The target is an O-methyltransferase from Mycobacterium.

Target sequence: MTPADEFAQQKVALTGVSETALLTLNARAAEARRRDPIIEDPMAVRLVDSIDFDFAKFGPTRQDIALRALAFDTRALAYLNKHPSATVVALAEGLQTSFWRLDSALPGKKFRWLTVDLPPIIDIRKRLLPNSPRVSVCAQSALDYGWMDSVDTSGGVFITAEGLLMYLEPDQALDLIAQCAKQISRHSVAL

Starting binder sequence: SSSSASFSDGNGVEITFRLKDDAGEERQTTLELSIDQDGDRRTLDLIWKYDDDGNVEEITSDLDSSFFFFLEYDPDEGSLTLANLDGDEVTYR

All structures and outcomes described here are computed predictions, not measurements.

## Step 1: positions 69 and 92

How do the binder changes Phe69Met and Tyr92Phe affect the bound state?

They are predicted to stabilise it, and this variant becomes the parent, the design that later changes build on. Met69 keeps the backbone hydrogen bond with target Ala161, but packs against target Glu162 instead of Leu165 and Ile177. Binder position 92 loses its contact with target His187. Neither change can be credited alone.

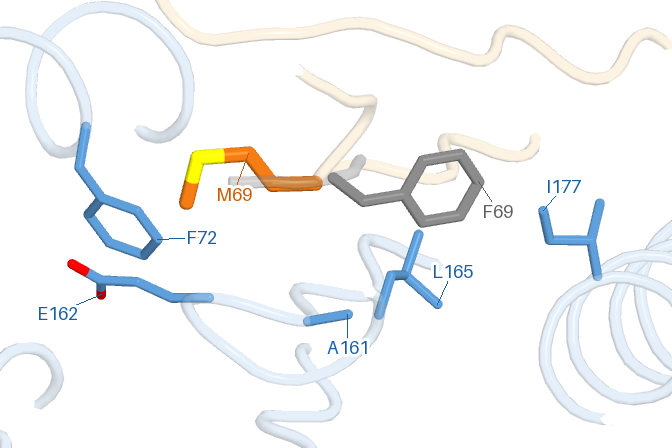
Phe69Met near target Ala161, Glu162, Leu165 and Ile177, with the old side chain gray, the new one orange and target residues blue. Here and below, any dashes link polar atoms that lie close in one sampled model; the text follows the consensus of the predictions, so the two can differ.

## Step 2: positions 48 and 72

Does the variant with Trp48Phe and Glu72Phe lose or gain affinity?

It loses a great deal of predicted affinity, so the parent stays. In the parent, Trp48 rests against target Pro170 and Ala173, while Glu72 forms a salt bridge with target Arg75. The variant cannot be placed reliably on the target, perhaps because it both shrinks an aromatic contact and removes a charge pair.

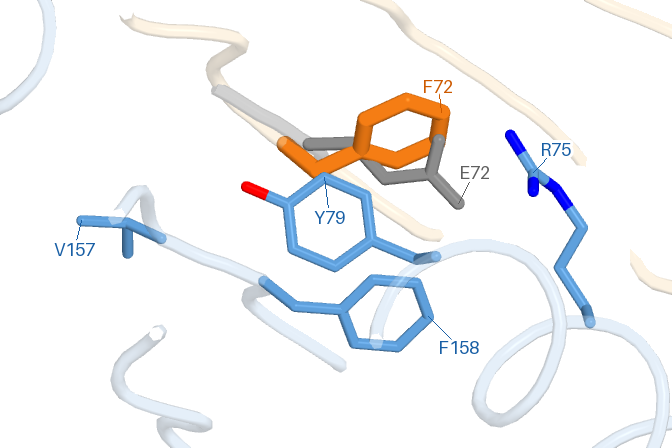
Glu72Phe beside target Arg75, Tyr79 and Phe158.

## Step 3: positions 2, 73 and 85

Would Ser2Asp, Tyr73Asn and Leu85Asp hurt binding?

Yes, they are predicted to hurt, and are dropped. Asp85 loses the leucine's packing against target Arg68, Ala71 and Phe72. Asn73 adds hydrogen bonds to target Tyr79 and Val157 but gives up packing against Thr153, Val157 and Ser185. Binder position 2 had only glancing contacts. The binder also shifts, and lost packing may outweigh the new bonds.

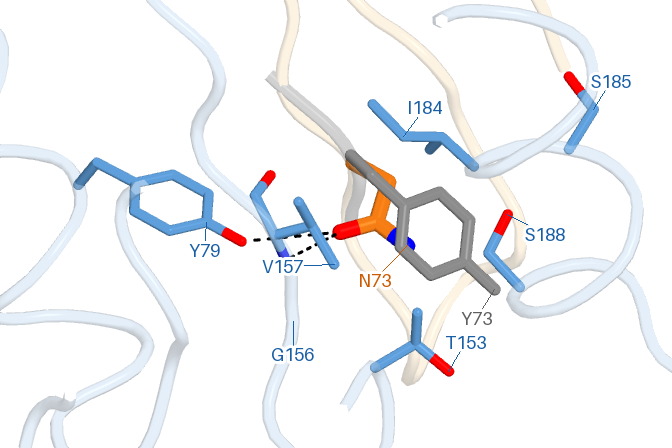
Tyr73Asn among target Tyr79, Thr153, Val157 and Ile184.

## Step 4: positions 29 and 67

What do Thr29Val and Phe67Ser do to the bound state?

Its predicted stability is about the same, and the parent is retained. Val29 meets target Pro170 as threonine did. Ser67 loses the ring's contact with target Met166, while binder Ile59 picks up target Leu165, possibly compensating.

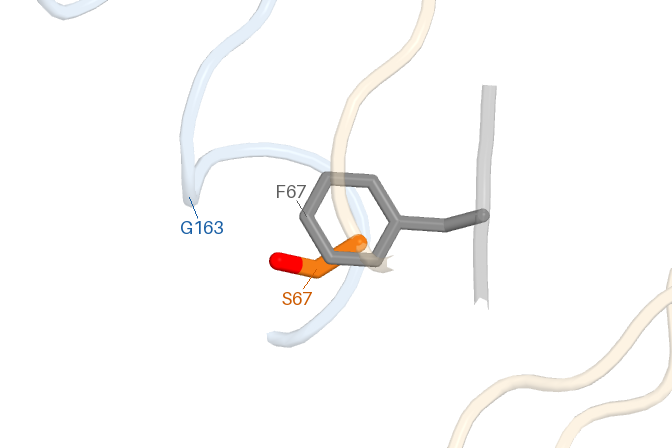
Phe67Ser near target Gly163, with the old binder overlaid on the new pose.

## Step 5: positions 48 and 85

Is affinity gained or lost with Trp48Leu and Leu85Ala?

Predicted affinity falls sharply, and both are discarded. No dependable bound arrangement emerges. Each change shrinks a hydrophobic side chain, so a plausible cause is reduced coverage of two target patches: Pro170 and Ala173 under binder Trp48, and Arg68, Ala71 and Phe72 under binder Leu85.

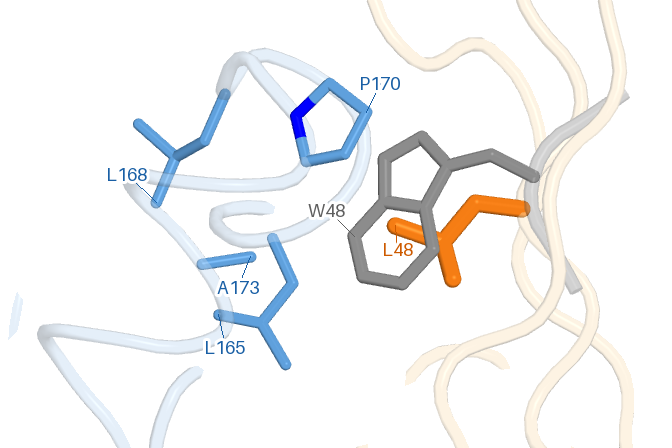
Trp48Leu beside target Leu168, Pro170 and Ala173.

## Step 6: positions 48, 69 and 79

Would Trp48Leu, Met69Phe and Ser79Thr weaken the binder's hold?

Yes, a weaker hold is predicted, so the parent stands. Leu48 no longer reaches target Pro170 and Ala173. Phe69 recovers its packing against target Leu165 and Ile177, and binder position 79 makes no lasting contact either way. Losing tryptophan is a likely cost, though undoing Met69 may contribute.

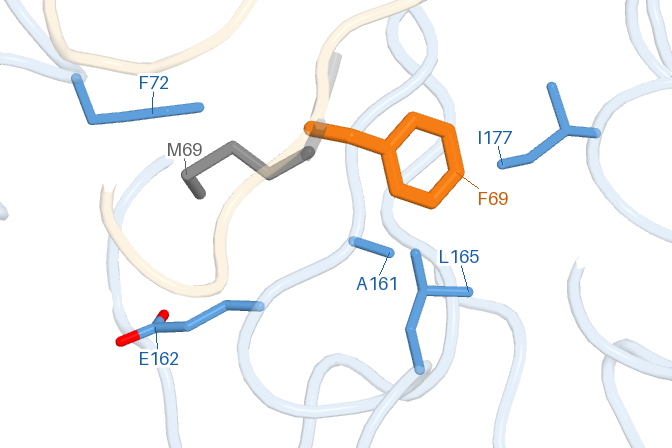
Met69Phe among target Ala161, Glu162, Leu165 and Ile177.

## Step 7: positions 69 and 75

How would you characterise the impact of Met69Thr and Pro75Glu?

The modelled bound state is strongly destabilised, and neither is kept. The parent's Met69 lies against target Glu162, and its Pro75 against the target's Ser154, Gly155 and Gly156 loop. A shorter threonine and a flexible, charged glutamate may fit these sites poorly, but the variant's placement is too uncertain to tell.

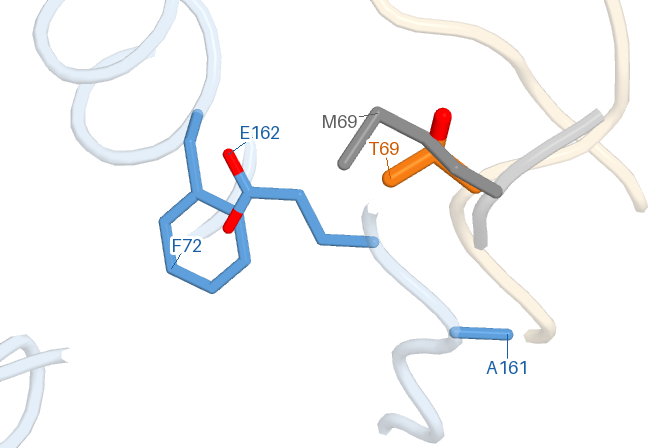
Met69Thr near target Phe72, Ala161 and Glu162.

## Step 8: positions 72 and 76

Relative to the parent, do Glu72Lys and Asp76Gln raise or lower affinity?

They lower predicted affinity and are set aside. Lys72 still packs against target Tyr79 and Phe158, but the salt bridge to target Arg75 disappears, as does the one from binder Glu89. Gln76 loses a faint contact with target His83. Placing a positive charge beside that arginine probably costs more than its new hydrogen bonds to the binder's backbone return.

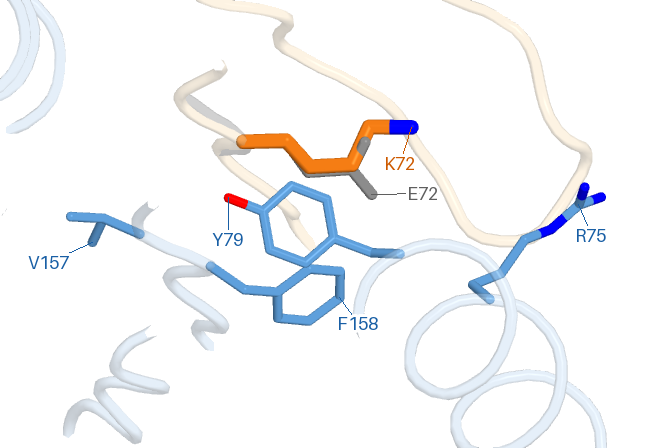
Glu72Lys beside target Arg75, Tyr79 and Phe158.

## Step 9: positions 80 and 93

Would Leu80Glu and Arg93Phe hurt how the binder sticks?

Yes, binding is expected to suffer, and the parent is unchanged. Glu80 keeps the leucine's contacts with target Ala181 and Ser185 and adds a hydrogen bond to the serine, while Phe93 only grazes target His187. One hydrogen bond may not repay the cost of drawing a carboxylate out of water.

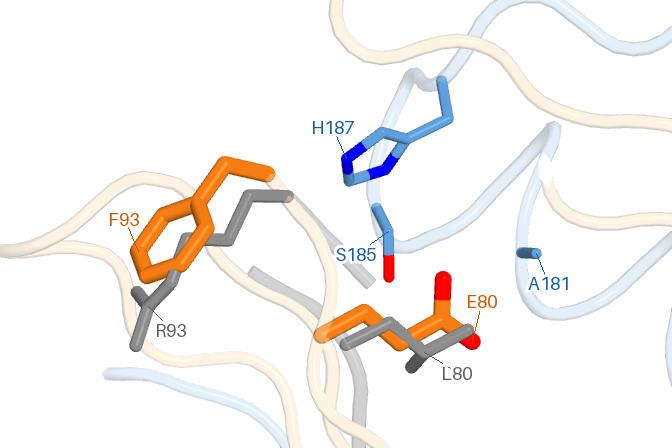
Leu80Glu and Arg93Phe with target Ala181, Ser185 and His187.

## Step 10: positions 5, 7 and 56

How does the bound state respond to Ala5Val, Phe7Leu and Val56Pro?

It is predicted to be more stable, and all three enter the parent. Val5 reaches target Leu174, and Leu7 trades target Ala181 for Leu174, Ala178, Val189 and Leu191. Pro56 settles against target Met166 and Tyr167, where valine only brushed the methionine. The added hydrophobic packing plausibly outweighs losses elsewhere, including binder Trp48's contact with target Pro170.

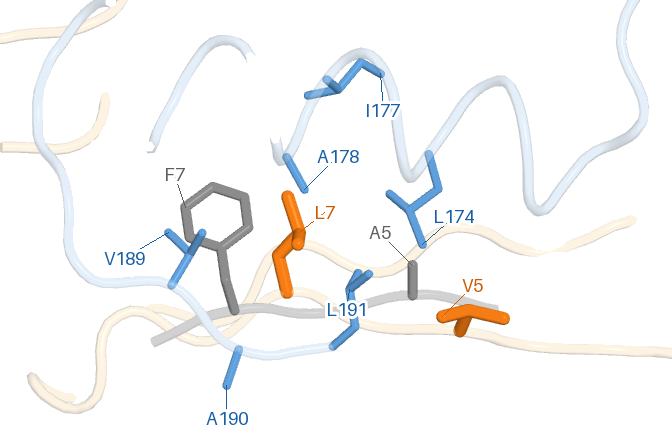
Phe7Leu and Ala5Val near target Leu174, Ala178, Val189 and Leu191, with the old binder overlaid on the new pose.

## Step 11: positions 75 and 80

Does the variant with Pro75Asp and Leu80Ala gain or lose affinity?

It loses predicted affinity and is not carried forward. Asp75 hydrogen-bonds to the backbone of target Gly155 but gives up the proline's packing against target Ser154 and Gly156. Ala80 loses target Ala181 and scarcely reaches Ser185. Again, new polar contact seems a poor exchange for nonpolar packing.

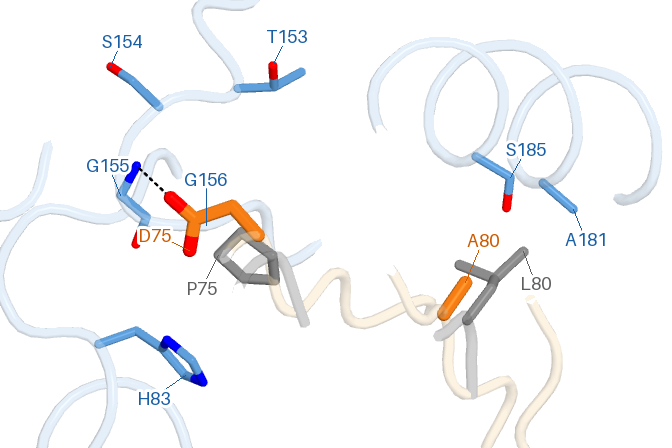
Pro75Asp and Leu80Ala with target Ser154, Gly155, Gly156, Ala181 and Ser185.

## Step 12: positions 9 and 58

Would Asp9Asn and Glu58Pro impair binding?

No, they are predicted to help greatly, and both join the parent. Asp9 only skimmed target Ser188 and Val189, as Glu58 did target Arg68, and neither replacement makes a lasting contact. Elsewhere, binder Leu7 moves from target Ala178 to Ala181 and Lys182. The contacts do not explain so large a gain; less negative charge or a proline-stiffened loop might.

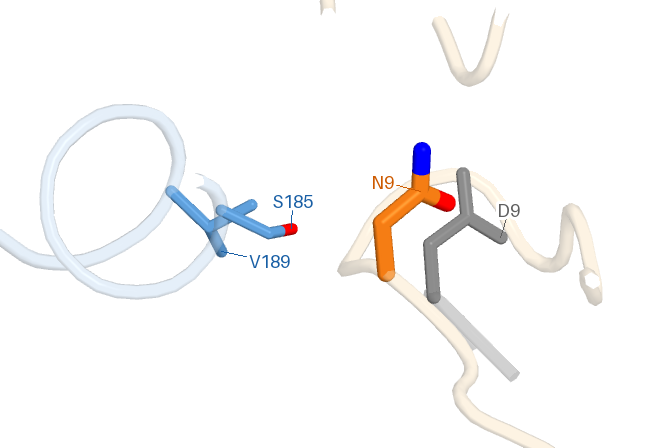
Asp9Asn near target Ser185 and Val189, with the old binder overlaid on the new pose.

## Step 13: positions 52 and 71

What is the impact of Asp52Glu and Leu71Phe on the bound state?

It is heavily destabilised in the prediction, so both are rejected. Binder position 52 stays off the interface. Phe71 keeps the leucine's backbone hydrogen bond with target Ile159 and its packing against Ile159, Cys180, Ala181 and Ile184. Other contacts rearrange, with binder Leu7 leaving target Lys182 and binder Phe17 leaving target Ala178, but no clear cause emerges.

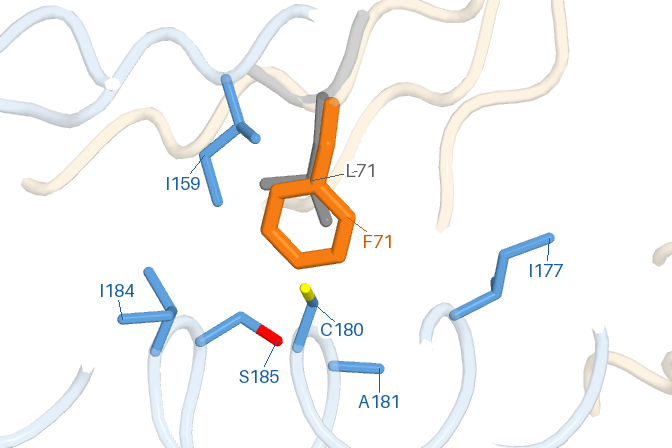
Leu71Phe among target Ile159, Cys180, Ala181 and Ile184.

## Step 14: positions 68 and 71

Do Phe68Tyr and Leu71Phe bring a gain or a loss of affinity?

Neither: predicted affinity is about level, and the parent remains. Tyr68 adds a hydrogen bond to target Arg68, while Phe71 exchanges target Ala181 and Ile184 for Ile177. Phenylalanine can therefore be accommodated at binder position 71 in this pairing, although the tyrosine may be offsetting a cost.

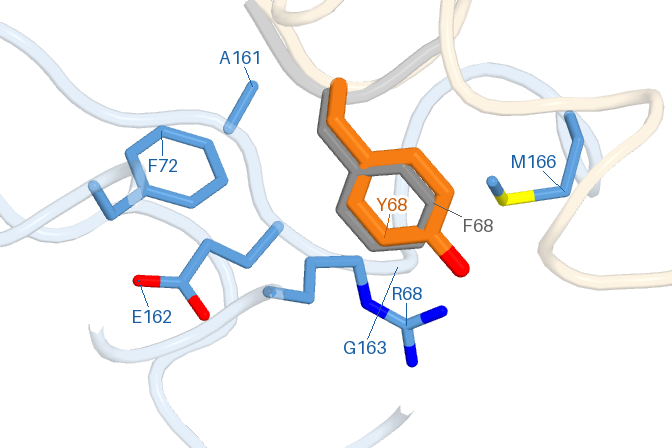
Phe68Tyr beside target Arg68, Phe72, Glu162 and Met166.

## Step 15: positions 7 and 59

Would Leu7Phe and Ile59Tyr loosen the binder's grip?

Yes, a looser grip is predicted, and neither is adopted. Phe7 keeps target Lys182 and swaps Ala181 for Ala178 and Val189. Tyr59 hardly meets target Met166, against which isoleucine packed. The larger rings may fit less well, though their separate effects are unknown.

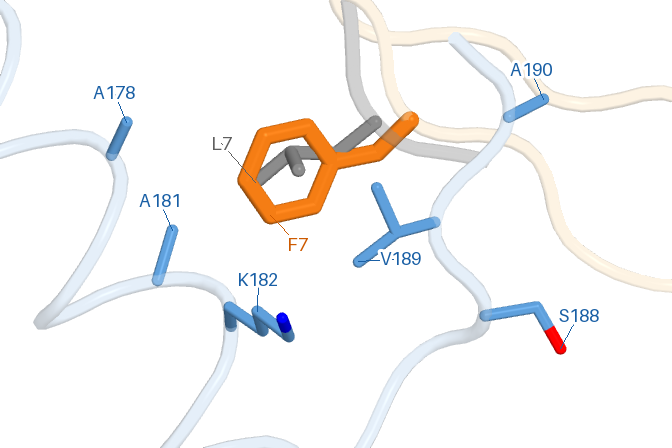
Leu7Phe among target Ala178, Ala181, Lys182 and Val189.

## Step 16: positions 33 and 73

How do Leu33Tyr and Tyr73Asn affect the bound state?

They are predicted to destabilise it severely, and the parent is kept. Tyr33 loses a marginal contact with target Ile177. Asn73 preserves the backbone hydrogen bonds to target Tyr79 and Val157 but loses packing against Thr153 and Val157. Together with step 3, this suggests that the ring at binder position 73 matters, although neither step isolates it.

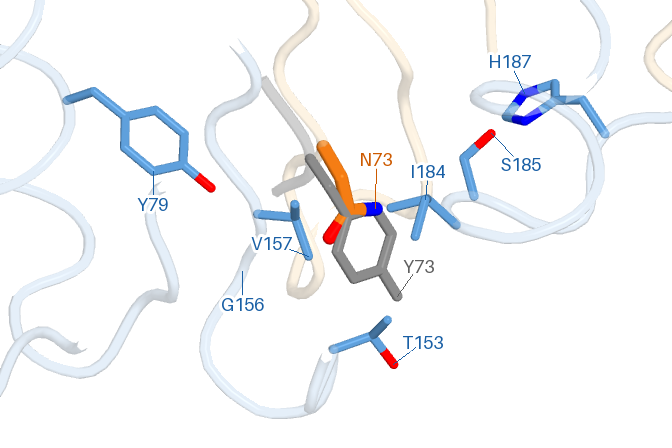
Tyr73Asn near target Tyr79, Thr153, Val157 and Ile184.

## What this target wants

The best design comes from step 12 and is predicted to bind far better than the start. It carries Ala5Val, Phe7Leu, Asp9Asn, Val56Pro, Glu58Pro, Phe69Met and Tyr92Phe.

Final binder sequence: SSSSVSLSNGNGVEITFRLKDDAGEERQTTLELSIDQDGDRRTLDLIWKYDDDGNPEPITSDLDSSFFMFLEYDPDEGSLTLANLDGDEVTFR

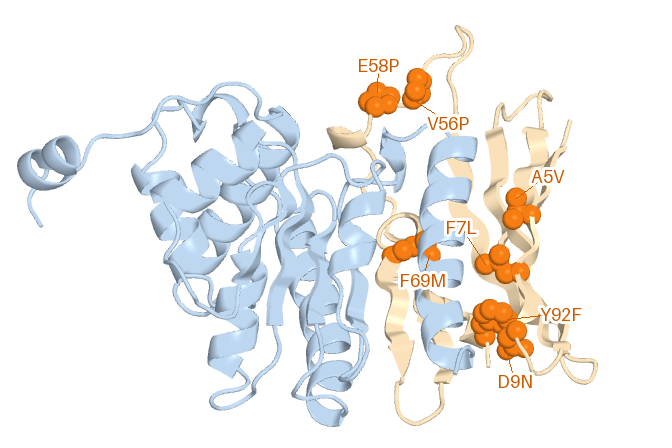
The final complex, with the target pale blue, the binder pale orange and side chains that differ from the start as orange spheres.

The predictions favor a binder strand whose residues 69, 71 and 73 pair backbone to backbone with target Ala161, Ile159 and Val157. Along it, they favor hydrophobic Met69, Phe70 and Leu71, aromatic Tyr73, and an acidic residue at 72 that joins binder Glu89 in pairing with target Arg75.

Around that strand, the favored binder has a large aromatic Trp48 against target Pro170 and Ala173, Pro75 against the target's glycine-containing loop, and leucines at 80 and 85 against target helices. Aliphatic residues at binder positions 5 and 7, prolines at 56 and 58, and a neutral residue at 9 accompany the predicted gains, always in combination with other changes.

Although no change is tested alone, the predictions argue against shrinking binder residues 48, 73, 80 or 85, putting acids at 75, 80 or 85, or removing the negative charge at 72.